# Design review: a minibinder for a Mucorales ARID protein

The target was an ARID DNA-binding domain-containing protein from Mucorales.

Target sequence: MSKAIDPIERTTEYAQFIDDLHSFHARKGTTLQAEPILGGQKLDLLKIYKAVMEAGGFDQVTKKRSWKHIGDAFDFPKTCTNSAYILKGVYIRNLVCNKNIDKHAKLIHRFVI

Starting binder sequence: ENPDDSGEISLEEFKEIVEELFPDYVDDDFLDYIEDLKEDGIDTISLMDAEEVLRYLYEMANQ

Computed backbone of the complex, before any changes:
Amino acid sequence: MSKAIDPIERTTEYAQFIDDLHSFHARKGTTLQAEPILGGQKLDLLKIYKAVMEAGGFDQVTKKRSWKHIGDAFDFPKTCTNSAYILKGVYIRNLVCNKNIDKHAKLIHRFVI
Amino acid sequence: ENPDDSGEISLEEFKEIVEELFPDYVDDDFLDYIEDLKEDGIDTISLMDAEEVLRYLYEMANQ
């Protein structure tokens, strides 16, 4: 079952971004999920991060209920209904830093797992 | 699990599967996802979407 397409452009910028995320997660004692899958494709975490920052950050995207719009950058199948839900969760797990990158670390506490 | 490729299951059946397998993840975000579909008049979920959500939840629960 080879449904996962790999559209990730692994530039020097991408490699550095992933290395930084690995280092952050190692300091927190968590494991980075570097290539989560959605819509049959590997998700580019740098692309997600940039899309969210361009939209005003995690809180703004969440408040405006625009996580679906974040998915527009990824050419998901038109019938895909789960993108907003999964993209938000992927961002929270992998990209929400405690205090230094995202001021909304307290949102993580509300979603305590 | 979903044993067939009929293409869709009801949202209520899907919600029950998640409640059984991942009860800690039946949170506001998951319920909002379900309610948004219902508000749009959608009462089923495709097997592909359901499988992706369940795989995502499995990975979250096995952190």

All structures and binding effects here were predicted rather than measured, and may be mistaken.

## Helix 3 and the target's glycine loop

The first mutant swapped the binder's Glu52 to His and Val53 to Tyr, and was predicted to be very harmful. Glu52 had rested against the target's Leu38 and hydrogen-bonded to Asn82 and the backbone of Gly39 and Gly40, while Val53 had fitted against Asn82 and Tyr85. The mutant could not be placed reliably on the target. Lost hydrogen bonds or crowding by the larger rings could have been responsible, and the starting design remained the running best.

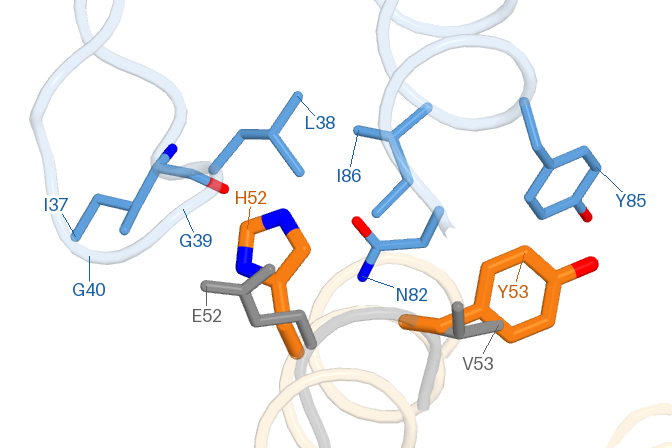
Glu52 to His and Val53 to Tyr, laid onto the earlier pose near the target's Gly39, Gly40, Asn82 and Tyr85, with old side chains gray, new ones orange and target residues blue. Dashes in these pictures mark polar contacts in a single prediction; the discussion ignores those that don't recur across predictions.

Swapping only Glu52 to Met was expected to hurt. Methionine merely grazed the target's Gly39, Cys80, Asn82 and Ile86, making none of the glutamate's hydrogen bonds. A carboxylate suits the exposed backbone NH groups of a glycine loop, and a greasy chain of similar length apparently could not replace it.

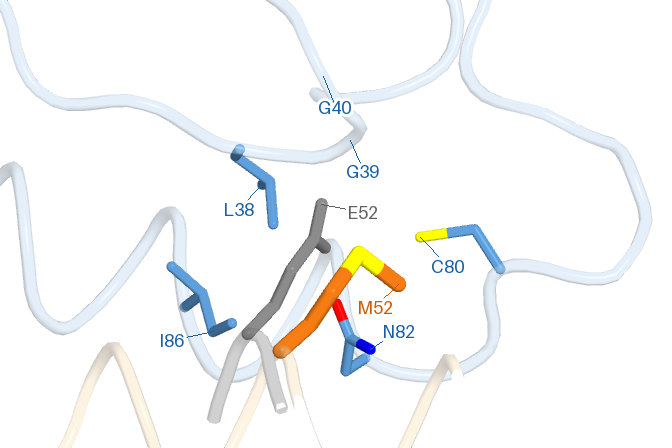
Glu52 to Met, with the target's Leu38, Gly39, Gly40, Cys80, Asn82 and Ile86.

Met48 to Leu, also in the binder's helix 3, was predicted to be harmless. Neither side chain touched the target consistently, so this hydrophobic exchange had little to alter at the interface. It was not kept.

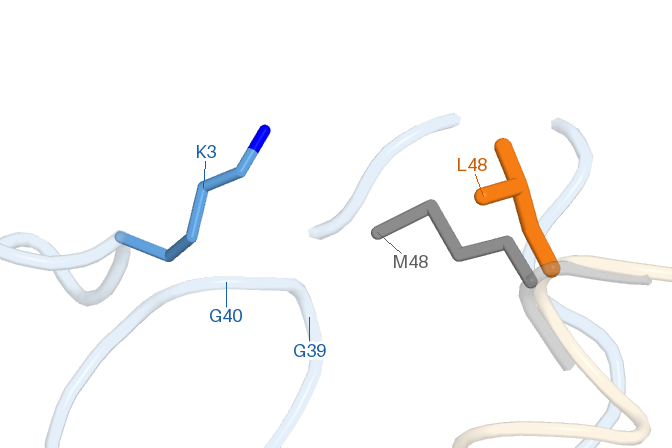
Met48 to Leu, with the target's Lys3, Gly39 and Gly40.

For the binder's Glu51 to Gln, the prediction was no real change. Unlike its neighbour Glu52, this glutamate had no lasting partner on the target, and the glutamine found none. Its charge seemed dispensable, but the running best stayed as it was.

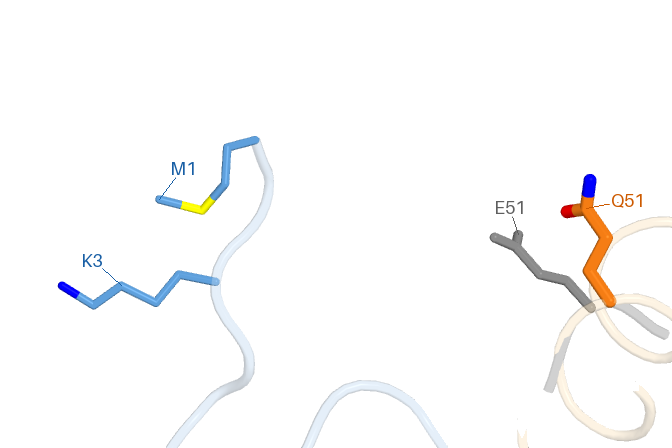
Glu51 to Gln, with the target's Met1 and Lys3.

## The surface around the target's Thr81 and Tyr85

A mutant combining Phe30 to Ser with Val53 to Ile was expected to hurt badly. Both binder residues had leaned on the target's Tyr85, Phe30 from helix 2 and Val53 from helix 3, and afterwards no dependable bound arrangement emerged. Serine removed a broad hydrophobic face while isoleucine added bulk, and either might have spoiled the fit around that ring.

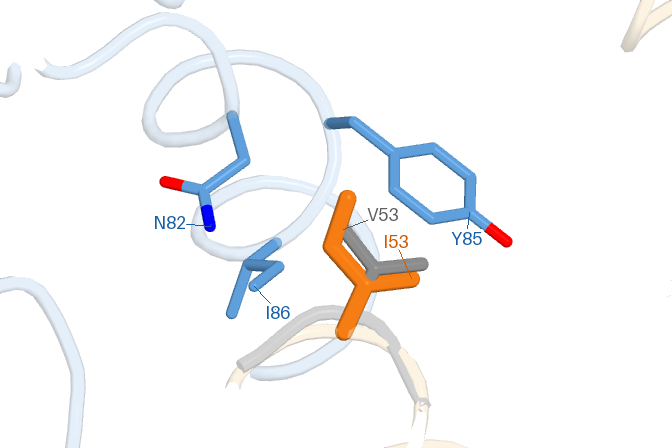
Val53 to Ile, laid onto the earlier pose beside the target's Asn82, Tyr85 and Ile86.

Ile45 to Ser, in the binder's second strand, was predicted to be harmful. The isoleucine had only brushed the target's Thr81, and serine lost that touch. Elsewhere, the binder's Tyr33 lost its hydrogen bond and packing with Thr81, and Asp29 slipped off the target's Tyr85. Ile45 may therefore have served as hydrophobic support that positioned helix 2.

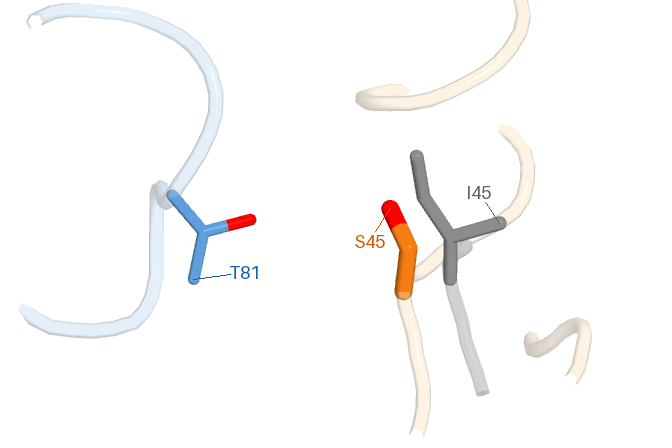
Ile45 to Ser, with the target's Thr81.

The prediction for the binder's Tyr33 to Asp was severe harm. This helix 2 tyrosine had hydrogen-bonded to the target's Thr81 and lain across Thr81, Asn82 and Tyr85. With aspartate, the binder had no convincing position on the target. A short, charged side chain probably could neither span that surface nor tolerate being buried against it.

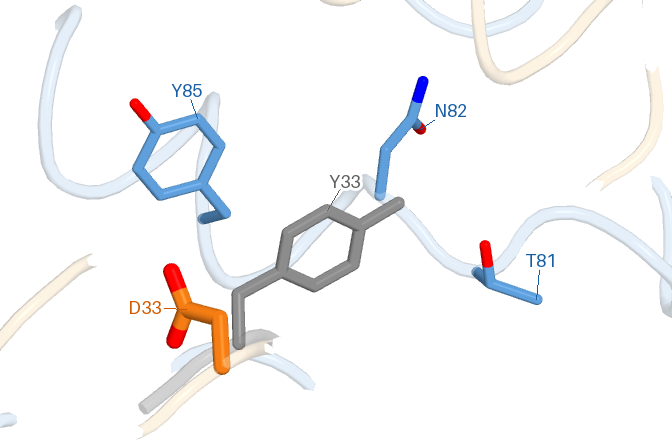
Tyr33 to Asp, laid onto the earlier pose near the target's Thr81, Asn82 and Tyr85.

Together, the binder swaps Leu37 to Ile and Glu52 to Arg were expected to hurt. Isoleucine lost the leucine's contact with the target's Thr81. Arginine reached the target's Leu38, Cys80 and Ile86 and still hydrogen-bonded to Asn82, but not to the glycines, as fits a donor replacing an acceptor. The binder's Tyr33 also left Thr81 and hydrogen-bonded to Asn82, and Asp29 lost touch with Tyr85. The harm could not be assigned to either swap alone.

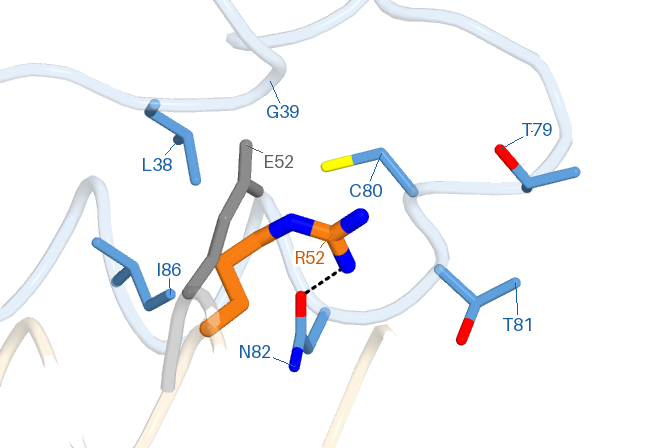
Glu52 to Arg, with the target's Leu38, Gly39, Cys80, Asn82 and Ile86.

Changing the binder's Tyr25 to Arg and Asp36 to Ile was predicted to be harmless. Loop position 25 skimmed the target's Tyr85 with either side chain. In helix 2, Ile36 gave up the aspartate's salt bridge to the target's Arg65, and Tyr33 again lost its hold on Thr81. Those contacts thus appeared expendable in this mutant, which was not carried forward.

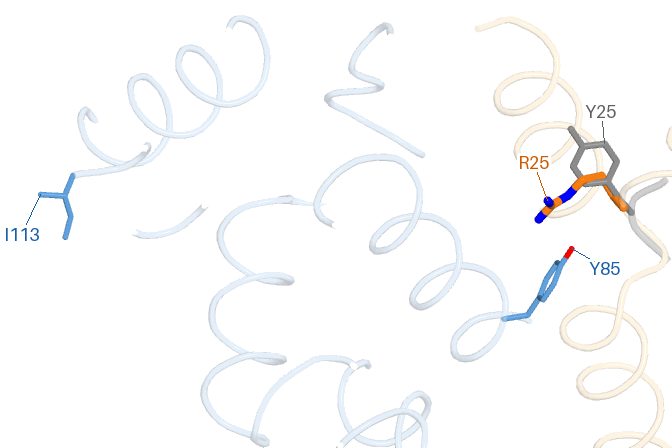
Tyr25 to Arg, with the target's Tyr85 and Ile113.

## Helix 1 and the N-terminal loop

Glu12 to Lys, in the binder's helix 1, was predicted to be helpful and became the running best. Neither residue made regular contact with the target, so the contacts did not explain the gain. Easing charge repulsion within this very acidic binder was one possibility.

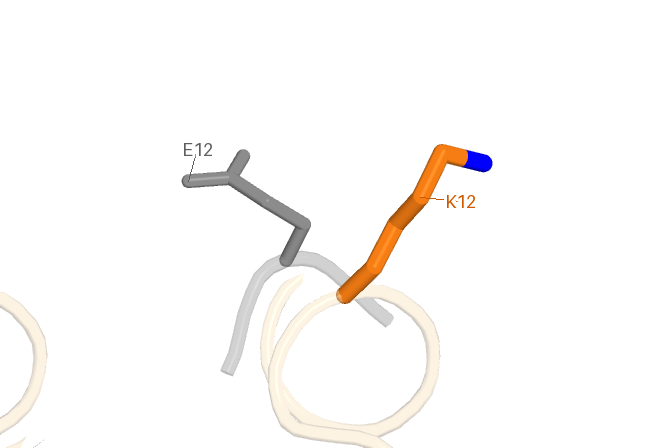
Glu12 to Lys, with no target residue close enough to be drawn.

On that background, Asp5 to Glu was expected neither to help nor to hurt. The swap slightly lengthened an acidic side chain in a binder loop that stayed clear of the target, and it was left behind.

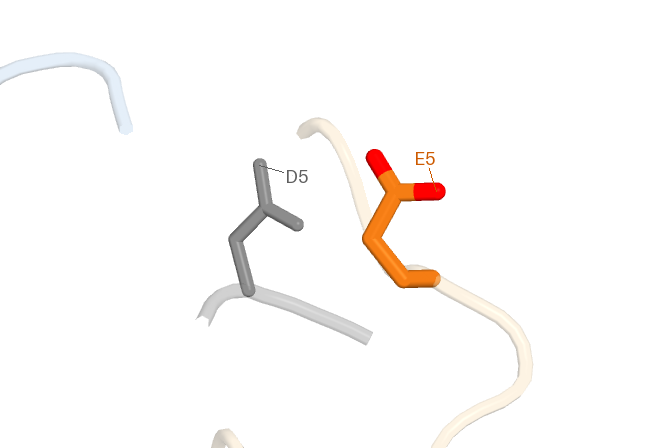
Asp5 to Glu, with the old binder laid onto the new pose and no target residue near enough to be drawn.

## Helices 2 and 3 across the target face

The binder's Glu52 to His, this time by itself, was predicted to be highly harmful. Histidine made only glancing contact with the target's Asn82 and Ile86, losing the hydrogen bonds to Gly39, Gly40 and Asn82. The binder's Tyr33 also came away from Thr81, and Asp49 packed less against Asn82. Like methionine and arginine, histidine failed to engage the glycine backbone, which suggested that the carboxylate was an anchor. This swap alone might have accounted for the first mutant's result.

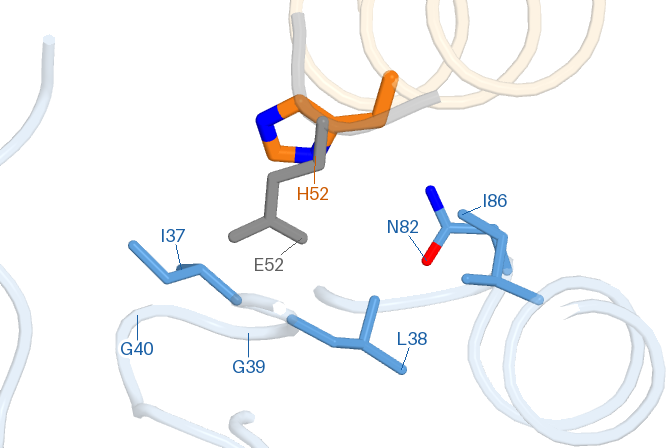
Glu52 to His, with the target's Leu38, Gly39, Gly40, Asn82 and Ile86.

Leu37 to Met paired with Tyr56 to His was expected to help greatly, and both binder swaps joined Lys12 in the running best. Met37 kept the contact with the target's Thr81. In helix 3, Tyr56 had covered the target's Tyr85, Ile86 and Gly89, whereas His56 sat against Ile86, Gly89 and Val90.

Farther along, the binder's Glu59 traded its hydrogen bond to the target's Gln33 for a salt bridge and a backbone hydrogen bond with Arg93. The binder's Gln63 gave up a hydrogen bond to Arg93 and paired backbone to backbone with the target's Thr31. The smaller ring may have let this end of the binder settle differently, although neither swap was tried alone.

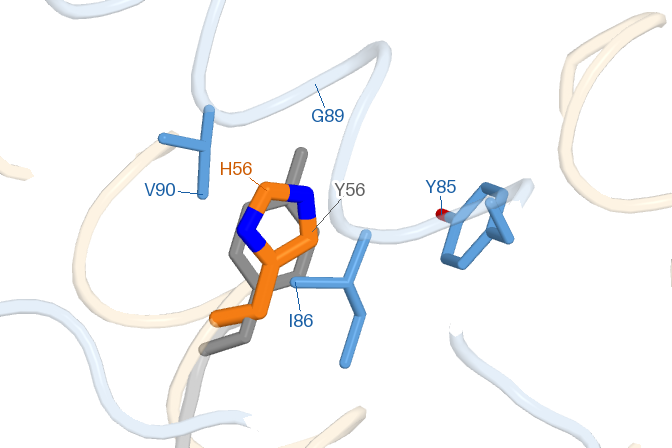
Tyr56 to His, with the target's Tyr85, Ile86, Gly89 and Val90.

With Tyr33 to Gln and Leu57 to Val in the binder, the predicted effect was strongly harmful. The glutamine retained contact with the target's Tyr85 but not Thr81 or Asn82, while helix 3 position 57 only grazed Tyr85 before and after. The binder's Glu59 lost the Arg93 salt bridge and again hydrogen-bonded to the target's Gln33, and the Gln63 pairing with Thr31 disappeared. Given the earlier aspartate result, loss of the aromatic ring was the likelier cause, though Val57 could have contributed.

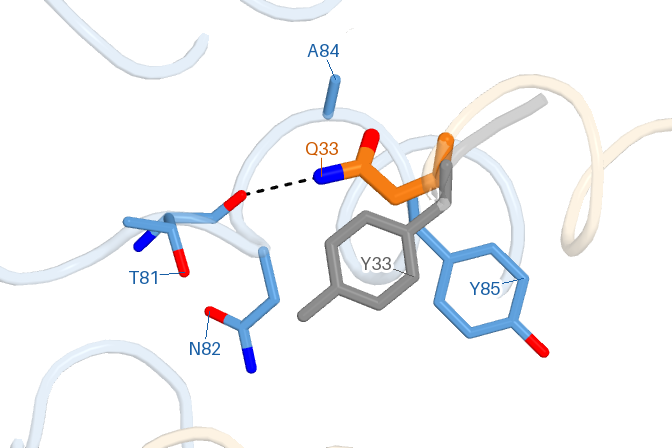
Tyr33 to Gln, with the target's Thr81, Asn82, Ala84 and Tyr85.

The binder swaps Val53 to Thr and Glu59 to Asp were together predicted to be harmless. Threonine, close to valine in shape, stayed against the target's Tyr85 and added a hydrogen bond to Asn82. The shorter Asp59 let go of the target's Arg93 and hydrogen-bonded to Gln33. The binder's His56 shifted from Val90 toward Tyr85, and Gln63 lost its bond to Thr31. The new polar contacts may have offset the losses, and the running best was unchanged.

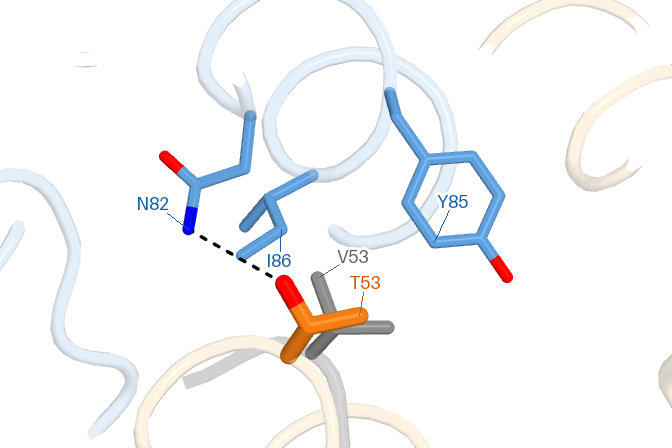
Val53 to Thr, with the target's Asn82, Tyr85 and Ile86.

Replacing the binder's Asp36 with Phe and Glu59 with Ile was expected to hurt considerably. Phe36 lost the salt bridge to the target's Arg65 and found no new partner, while Ile59 touched the target's Gln33 but not Arg93. The binder's His56 left Val90, and Gln63 exchanged its Thr31 bond for one to Arg93. Each salt bridge had been lost earlier without predicted harm, so the cause may have been losing both at once, or putting greasy groups at these polar edges.

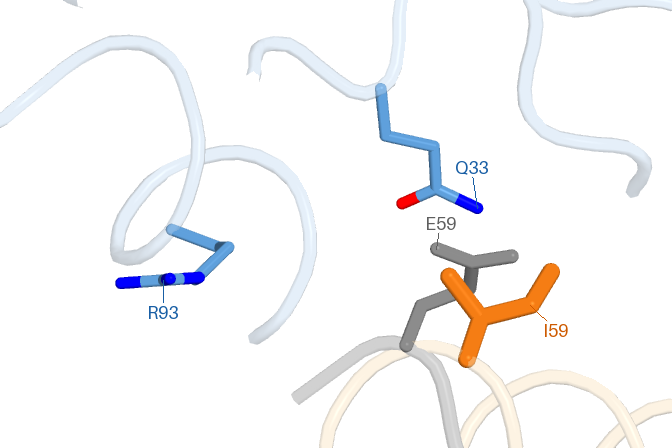
Glu59 to Ile, with the target's Gln33 and Arg93.

## What the target wants from a binder

The best design overall carried Glu12 to Lys, Leu37 to Met and Tyr56 to His. It was predicted to be far better than the start, with a confidently modelled interface.

Final binder sequence: ENPDDSGEISLKEFKEIVEELFPDYVDDDFLDYIEDMKEDGIDTISLMDAEEVLRHLYEMANQ

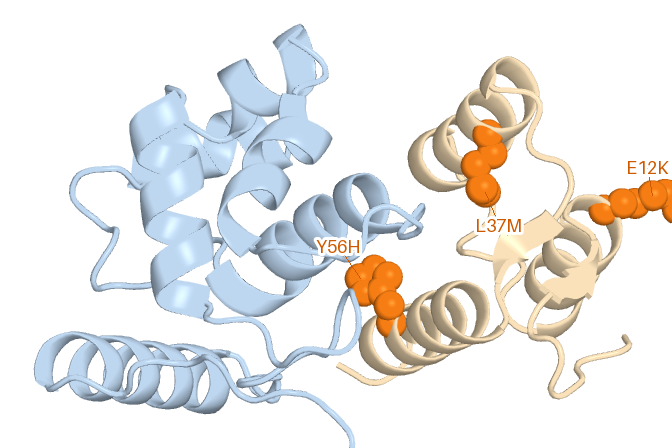
The whole final complex, with the target pale blue, the binder pale orange and the side chains that differ from the start as orange spheres.

The predictions most clearly favored two binder residues: Glu52, bonding to the target's Gly39, Gly40 and Asn82, and aromatic Tyr33, spanning Thr81, Asn82 and Tyr85. Around the target's Tyr85, they favored keeping Phe30 and a small branched Val or Thr at binder position 53, with hydrophobic Ile45 as likely support. The binder's Asp49 hydrogen-bonded to Thr81 and Asn82, and Asp29 formed a salt bridge with Lys88, but neither was varied.

The largest predicted gain came from the binder's Met37 and His56 together, with Glu59, Met60 and Gln63 meeting the target's Arg93. Lys12 was favored without any target contact, and binder positions 5, 48 and 51 tolerated conservative swaps. The predictions argued against His, Met or probably Arg at binder position 52, Asp or probably Gln at 33, Ser at 45, and making both 36 and 59 hydrophobic.